# An antibody Fv against the exodeoxyribonuclease 7 small subunit

An arginine stands out near the end of a glutamate-rich helix in the small subunit of exodeoxyribonuclease 7 from Alphaproteobacteria, the target of this design. Beyond it, a short loop containing glycine, lysine and glutamine leads into another helix.

Target sequence: MADDIAALSFEDALAELETIVRGLEGGKQKLEEAITCYERGATLRRHCEAKLAEAEARVQAIVERADGSLALKAMD

Starting Fv: VH: EVQLQESGPGLVKPSQSLSLTCTVTGYSITSGSDWNWLRQLPGNKLEWMGYIKDYGYTLYNPSLKRRISITRDTSKNQFFLQLNSVTTEDTATYYCARWGEDNLFGMDYWGQGTSVTVSS VL: DIQMTQTTSSLSASLGDRVTISCRASQDVFSFLNWYQQKPDGTVKLLIYYADDLESGVPSRFSGSGSGTDYSLTISNLDQDDIATYFCQQGFRPPYTFGGGTKLEIK

Modelled complex:
Amino acid sequence: MADDIAALSFEDALAELETIVRGLEGGKQKLEEAITCYERGATLRRHCEAKLAEAEARVQAIVERADGSLALKAMD
Amino acid sequence: EVQLQESGPGLVKPSQSLSLTCTVTGYSITSGSDWNWLRQLPGNKLEWMGYIKDYGYTLYNPSLKRRISITRDTSKNQFFLQLNSVTTEDTATYYCARWGEDNLFGMDYWGQGTSVTVSS
Amino acid sequence: DIQMTQTTSSLSASLGDRVTISCRASQDVFSFLNWYQQKPDGTVKLLIYYADDLESGVPSRFSGSGSGTDYSLTISNLDQDDIATYFCQQGFRPPYTFGGGTKLEIK
């Protein structure tokens, strides 16, 4: 995984991922460049998923503290 | 044809807020694209400040993140720049621009630019 | 941040000449590289996007090339209307950074 990706915020990683996806969908890239972009996009996607999961866990912890129990309304 | 026009005061005092409006005609700001603010500082230094997407999501240059806000009024087809706590270093020509629906197309339409001076 | 470098800040040439303006990125930008023309009155126009694609309405005497970290804009058959400052810009990753510009003058 590229070290520069690990340091990106969710927002910055998402913006780069959008760029890569649009480039691949445009179909103008040479094969080797397209493969490199695809691999980088997969790493970015995993990074974004990890950041989202972290944020979800933080929200869940806040709801549990505020409620004083584990009863979670309409979160299913 | 898509057109963008910047408007706002040309003189702002230090420590106050800079507020600019971009009026868009020929294309709905909710129908696509990223709606950007940029500025040109002394020495030809072009700086991307941030954008608001057609669906309202914003992204800011980290160098400005604590001071910048980009908002919009979809009923008037306008989007706005607010830059807080300005100093003389914020003296620049400010541009609004459309980044097409595909990042491959770059910023295809620009406003004419508006000069803003920050001074006492 | 990805730094964009245009080593030549000013370029002087004659009408009809061919000139090439260089741009280097501090890391690979995967051809997400655009070129803009800023006229003396301050107006800005997109010339080239995705390294070598010509924007609609731009004369074919403008062309772009390059990949990876090294990109170029070539202007053939220089015309009076080409007096401007030319900027490269990477559109790969925010903040979307610009080169320092190359001012073209006709001698």

All structures were modelled, and every effect on binding was judged from the computed interface, not measured. Residues are numbered sequentially along each chain, not by an antibody scheme. Each variant was compared with the parent, the best design at that point.

## CDR-H2

Heavy L59V reduced predicted binding. Valine is shorter than leucine and branches nearer the backbone, but neither this variant nor the starting Fv could be placed reliably on the target, so no contact explained the difference.

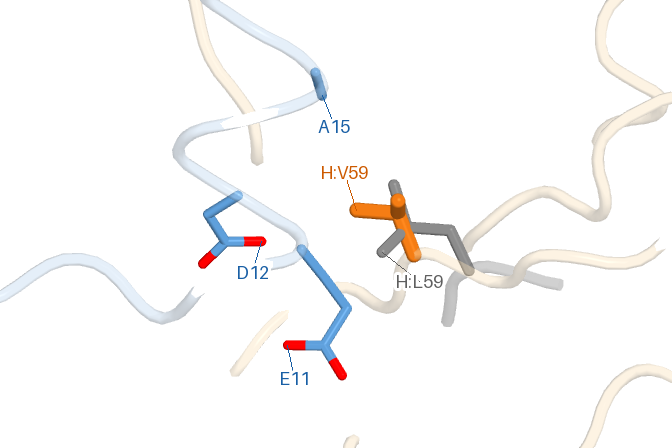
Heavy L59V near target Glu11, Asp12 and Ala15, with the old side chain gray, the new one orange and target residues blue. Throughout, dashed lines are the polar contacts of just the one model drawn; the text follows the consensus of the predictions, so the two can differ.

Heavy Y55S left predicted binding essentially unchanged. The small serine formed no consistent contact with the target, and the tyrosine's role was unknown in the unsettled starting model. The starting Fv remained the parent.

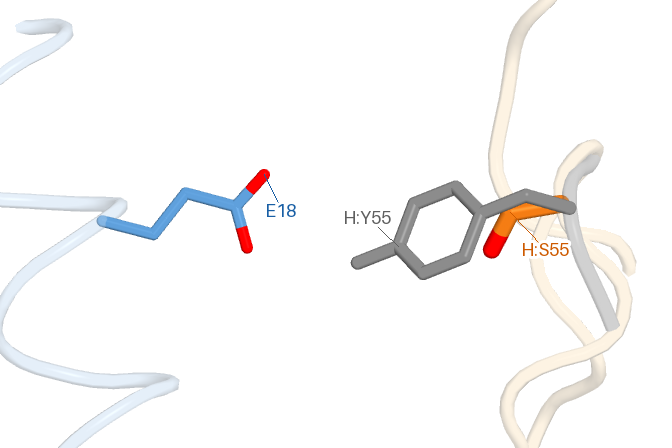
Heavy Y55S near target Glu18.

## The light-chain loops

Light F92L, in CDR-L3, greatly improved predicted binding and became the parent. The Fv now had a defined position, with light Leu92 resting against target Glu16 and hydrogen bonding through its backbone to Thr19. A smaller, flexible hydrophobic side chain may have let the loop settle against the helix more easily.

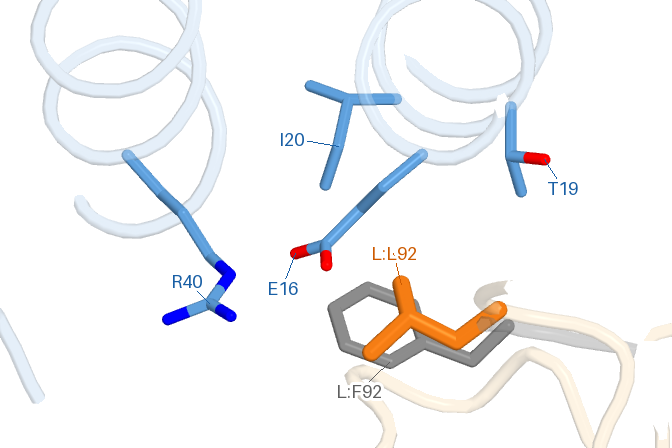
Light F92L with target Glu16, Thr19, Ile20 and Arg40.

Light Y50F with light L92S scored below the parent. In CDR-L2, Phe50 lay against target Lys28 and Gln29 but lacked the hydroxyl for the hydrogen bond that Tyr50 had made to Gln29. Ser92 only grazed target Glu16 and Thr19, without leucine's backbone bond. CDR-L1 gained backbone hydrogen bonds, but light Asp28 also came near the like-charged target Glu33. Either mutation could have caused the decline.

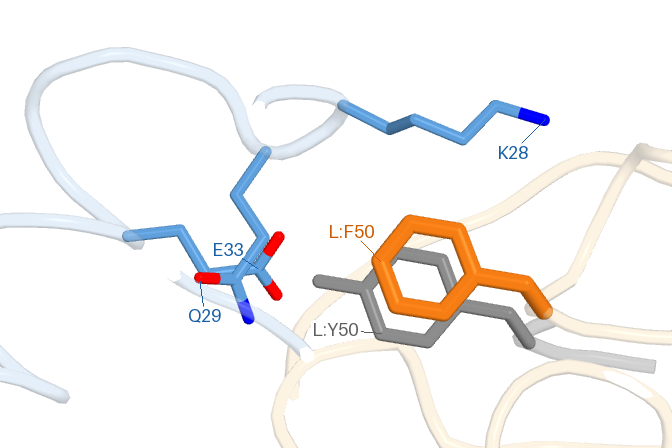
Light Y50F with target Lys28, Gln29 and Glu33.

Light F30Y with light L92F was a far poorer predicted binder. In the parent, Phe30 of CDR-L1 had leaned on target Met1, Thr36 and Arg40, while Leu92 met Glu16 and Thr19. The variant had no reliable placement. Restoring the starting phenylalanine at position 92 was a plausible cause, although the added hydroxyl at position 30 could have contributed.

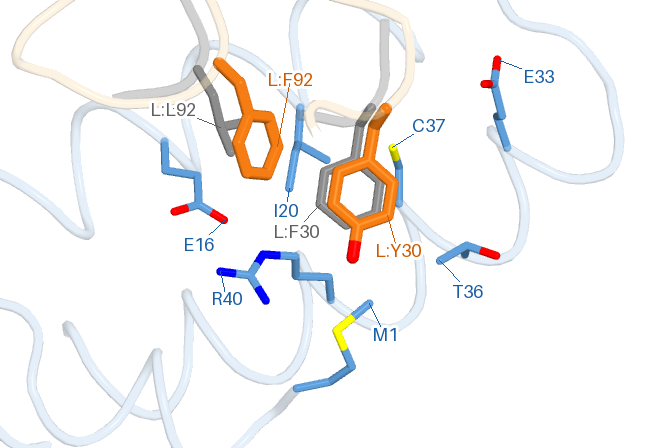
Light F30Y and L92F with target residues including Met1, Glu16, Thr36 and Arg40.

Light L92R alone was predicted to be harmful. Arginine kept the contact with target Glu16 and formed salt bridges to it and to Asp4, but it also approached the positive Arg40. The backbone bond to Thr19 disappeared, as did the hydrogen bond from light Gln27 to target Asp4. The new charge pairs apparently did not repay these costs, and Leu92 was retained.

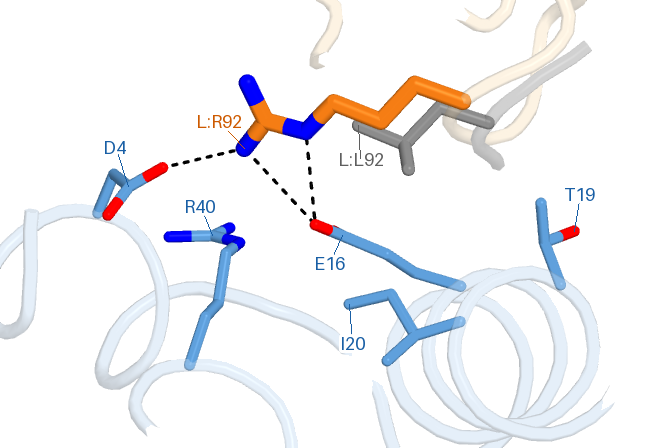
Light L92R with target Asp4, Glu16, Thr19, Ile20 and Arg40.

## CDR-H3 and the end of the helix

Heavy L104Y with heavy F105P improved predicted binding, and both were carried forward. Leu104 had only brushed target Arg22, and Phe105 had no persistent contact. Tyr104 lay over target Gly23, Gly26 and Lys28 and hydrogen bonded to the backbone of Gly23, Gly27 and Lys28. Glycines leave the main chain exposed, which suits a flat ring with a polar tip.

Pro105 sat against target Arg22, while heavy Glu101 and Asp102 gained bonds from their backbones to that arginine and heavy Asn103 bonded to its backbone. Proline may have steadied this loop shape, but the two mutations were not tested separately.

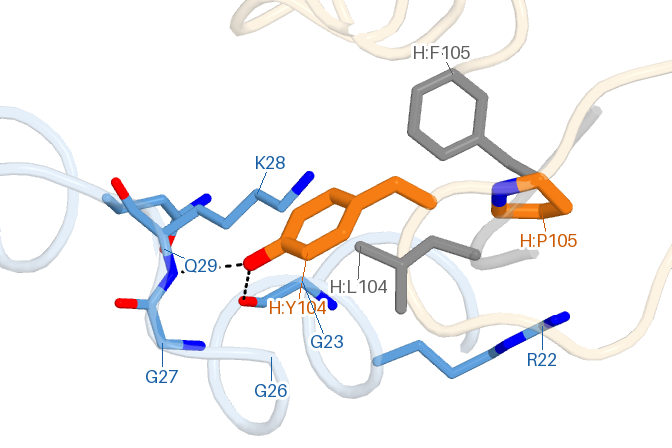
Heavy L104Y and F105P with target Arg22, Gly23, Gly26, Gly27, Lys28 and Gln29.

Heavy N103K was expected to reduce affinity. Asparagine had hydrogen bonded to the backbone of target Arg22 and touched Gly26, whereas lysine made only glancing contact with Arg22. Neighbouring heavy Tyr104 also lost its bond to target Gly27. A short, neutral amide seemed to fit here better than a long, positive side chain.

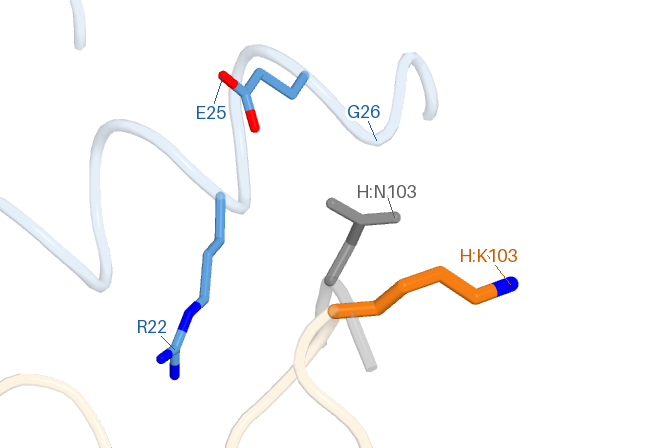
Heavy N103K with target Arg22, Glu25 and Gly26.

Heavy D102E with light F32Y was predicted to be harmless, but offered no advantage and was not kept. Glu102 lost the backbone bond that Asp102 had made to target Arg22. Light Tyr32 kept phenylalanine's contact with target Thr19 and added a hydrogen bond to its backbone, but no longer touched Gly23. The gains and losses may have cancelled.

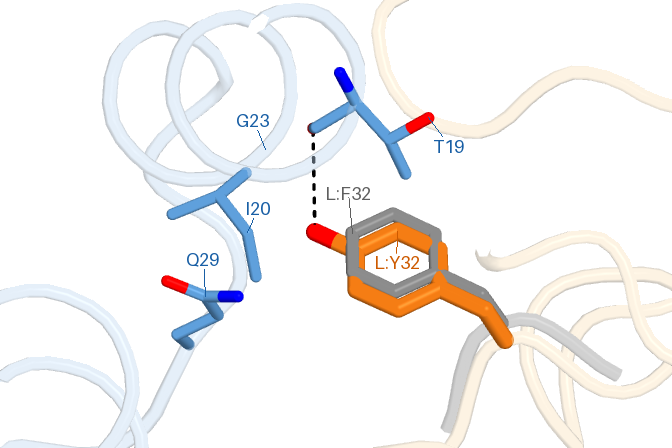
Light F32Y with target Thr19, Ile20, Gly23 and Gln29.

## The acidic helix face and its surroundings

Heavy L59R with heavy E101D was a better predicted binder and became the parent. Leu59 had scarcely reached target Glu11. Arg59 lay along it, hydrogen bonded to its backbone and formed a salt bridge with Asp12, as suits a long cation beside an acidic patch. Asp101 preserved glutamate's backbone bond to target Arg22. The new contacts suggested that arginine supplied the gain, though it was not tested alone. The gain came despite a lost salt bridge between heavy Lys53 and target Glu18, and a lost bond between heavy Tyr104 and target Gly27.

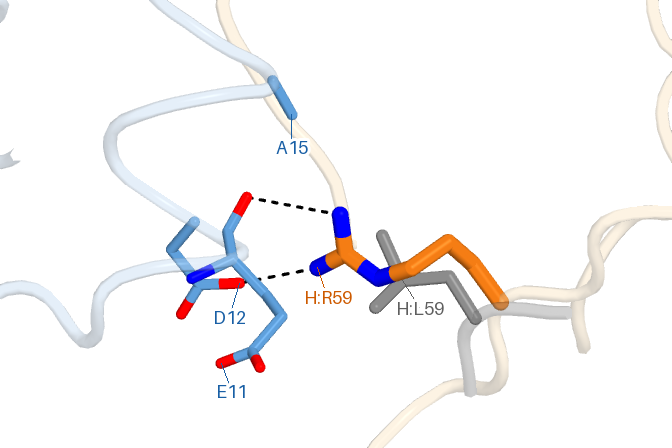
Heavy L59R with target Glu11, Asp12 and Ala15.

Light F30Y with light L92F, now applied to this parent, reduced predicted binding. This time the Fv stayed in place. Tyr30 added target Cys37 to the existing Thr36 and Arg40 contacts, and Phe92 kept leucine's interactions while also reaching Ile20 and Arg40. Light Gln27, however, lost hold of target Asp4. Phenylalanine could evidently be accommodated, and the broader contacts did not readily explain the decline.

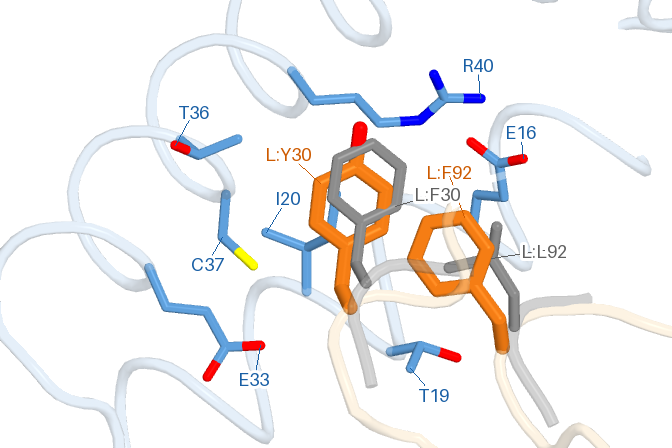
Light L92F and F30Y with target Glu16, Thr19, Ile20, Glu33, Thr36, Cys37 and Arg40.

Heavy Y104D with light L92F scored far below the parent. Asp104 had no lasting contact in place of tyrosine's ring contacts and hydrogen bonds around target Gly23 to Lys28, and heavy Asn103 lost its bond to target Arg22. New salt bridges from heavy Asp34 to Arg22 and heavy Lys53 to Glu18 did not compensate. Light Phe92 made the same contacts as in the preceding variant, so the steeper fall probably reflected the loss of tyrosine.

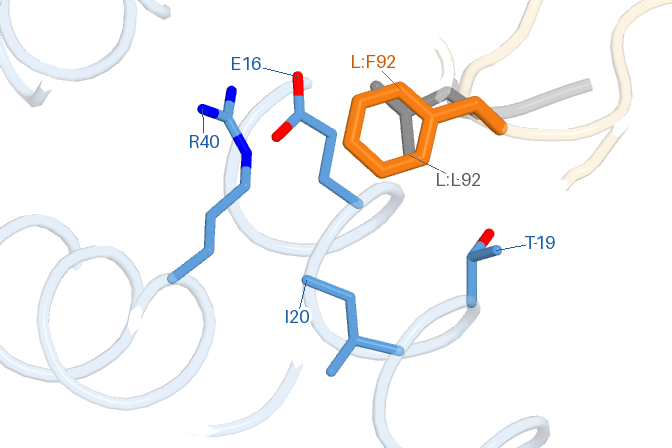
Light L92F with target Glu16, Thr19, Ile20 and Arg40.

Heavy R59L with light P94V was predicted to be harmful. Leucine merely skimmed target Glu11, Asp12 and Ala15, giving up arginine's hydrogen bond and salt bridge. Light Val94 touched target Asp12 where proline had rested on Ala15, and nearby light Leu92 lost its backbone bond to Thr19. The result was consistent with a useful Arg59, but a less constrained CDR-L3 could also have mattered.

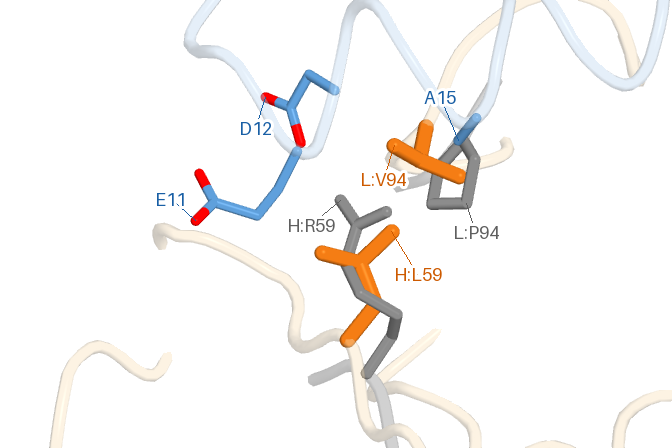
Heavy R59L and light P94V with target Glu11, Asp12 and Ala15.

Light Y50Q with light D53Q was expected to reduce affinity. Gln50 made only slight contact with target Gly23 and Gln29, replacing tyrosine's close contact and hydrogen bond with Gln29. Neutral Gln53 still touched target Lys28 but could not maintain aspartate's salt bridge. Heavy Asn103 and Tyr104 also lost bonds to target Arg22 and Gly23, respectively, suggesting that CDR-L2 helped to position CDR-H3.

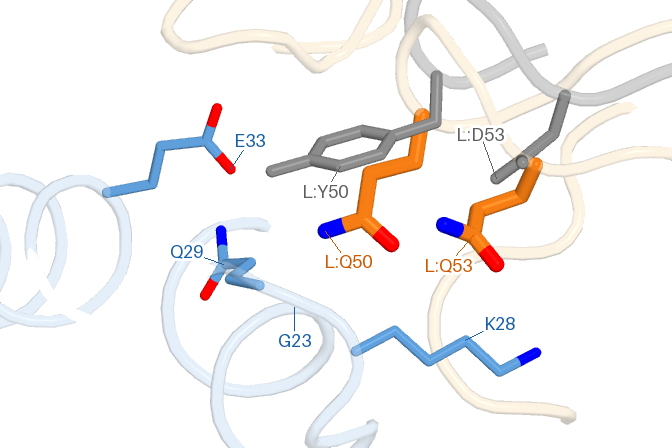
Light Y50Q and D53Q with target Gly23, Lys28, Gln29 and Glu33.

Light L92K with light R93N sharply reduced predicted binding. In the parent, Leu92 had met target Glu16 and Thr19, while Arg93 touched Leu8 and formed a salt bridge with Glu16 despite the nearby Arg40. With both replaced, the model found no dependable arrangement of the complex. Moving the positive charge along CDR-L3 may have unseated the loop, but neither mutation could be blamed individually.

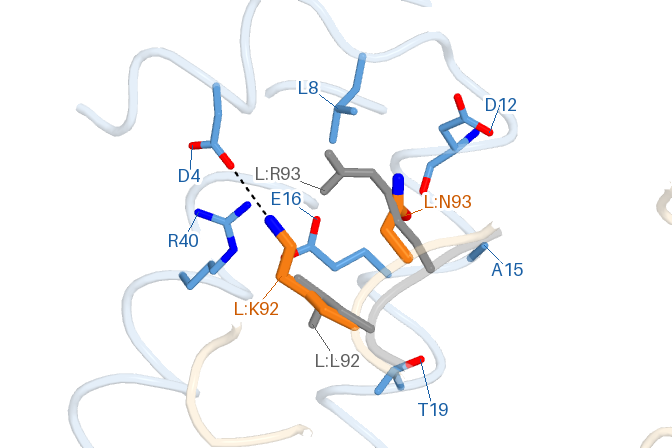
Light L92K and R93N with target Asp4, Leu8, Asp12, Ala15, Glu16, Thr19 and Arg40.

## The interface as a whole

The best design was the variant that introduced heavy L59R and E101D, and it also carried heavy L104Y, heavy F105P and light F92L. It was a far better predicted binder than the starting Fv, with a confidently modelled interface.

Final Fv: VH: EVQLQESGPGLVKPSQSLSLTCTVTGYSITSGSDWNWLRQLPGNKLEWMGYIKDYGYTRYNPSLKRRISITRDTSKNQFFLQLNSVTTEDTATYYCARWGDDNYPGMDYWGQGTSVTVSS VL: DIQMTQTTSSLSASLGDRVTISCRASQDVFSFLNWYQQKPDGTVKLLIYYADDLESGVPSRFSGSGSGTDYSLTISNLDQDDIATYFCQQGLRPPYTFGGGTKLEIK

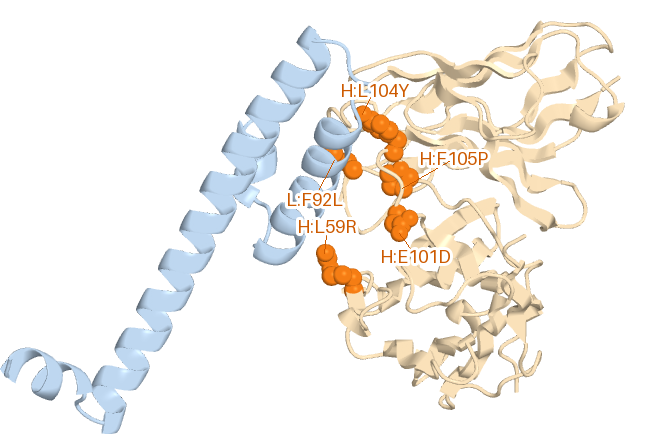
The final complex, with the target pale blue, the binder pale orange and side chains that differ from the start shown as orange spheres.

The predictions favored a CDR-H3 that bound target Arg22 through the backbone of heavy residues 100 to 102, with a short amide at heavy 103 and tyrosine at heavy 104, accompanied by Pro105, covering the glycine-rich turn. Along the acidic helix, they favored arginine at heavy 59 for target Glu11 and Asp12, and a medium-sized hydrophobic leucine at light 92 for Glu16 and Thr19, beside light Arg93 and Pro94. At the target's loop, the preferred partners were light Tyr50, with its ring and hydroxyl, for Gln29 and the acidic light Asp53 for Lys28.

The clearest mutations to avoid were those predicted to be harmful alone: arginine at light 92 and lysine at heavy 103. Paired mutations also argued against aspartate at heavy 104 and against phenylalanine, serine or lysine at light 92. Extra contacts or salt bridges did not by themselves improve predicted binding, and positive charge appeared useful only where it reached an acidic partner without disturbing the surrounding backbone hydrogen bonds.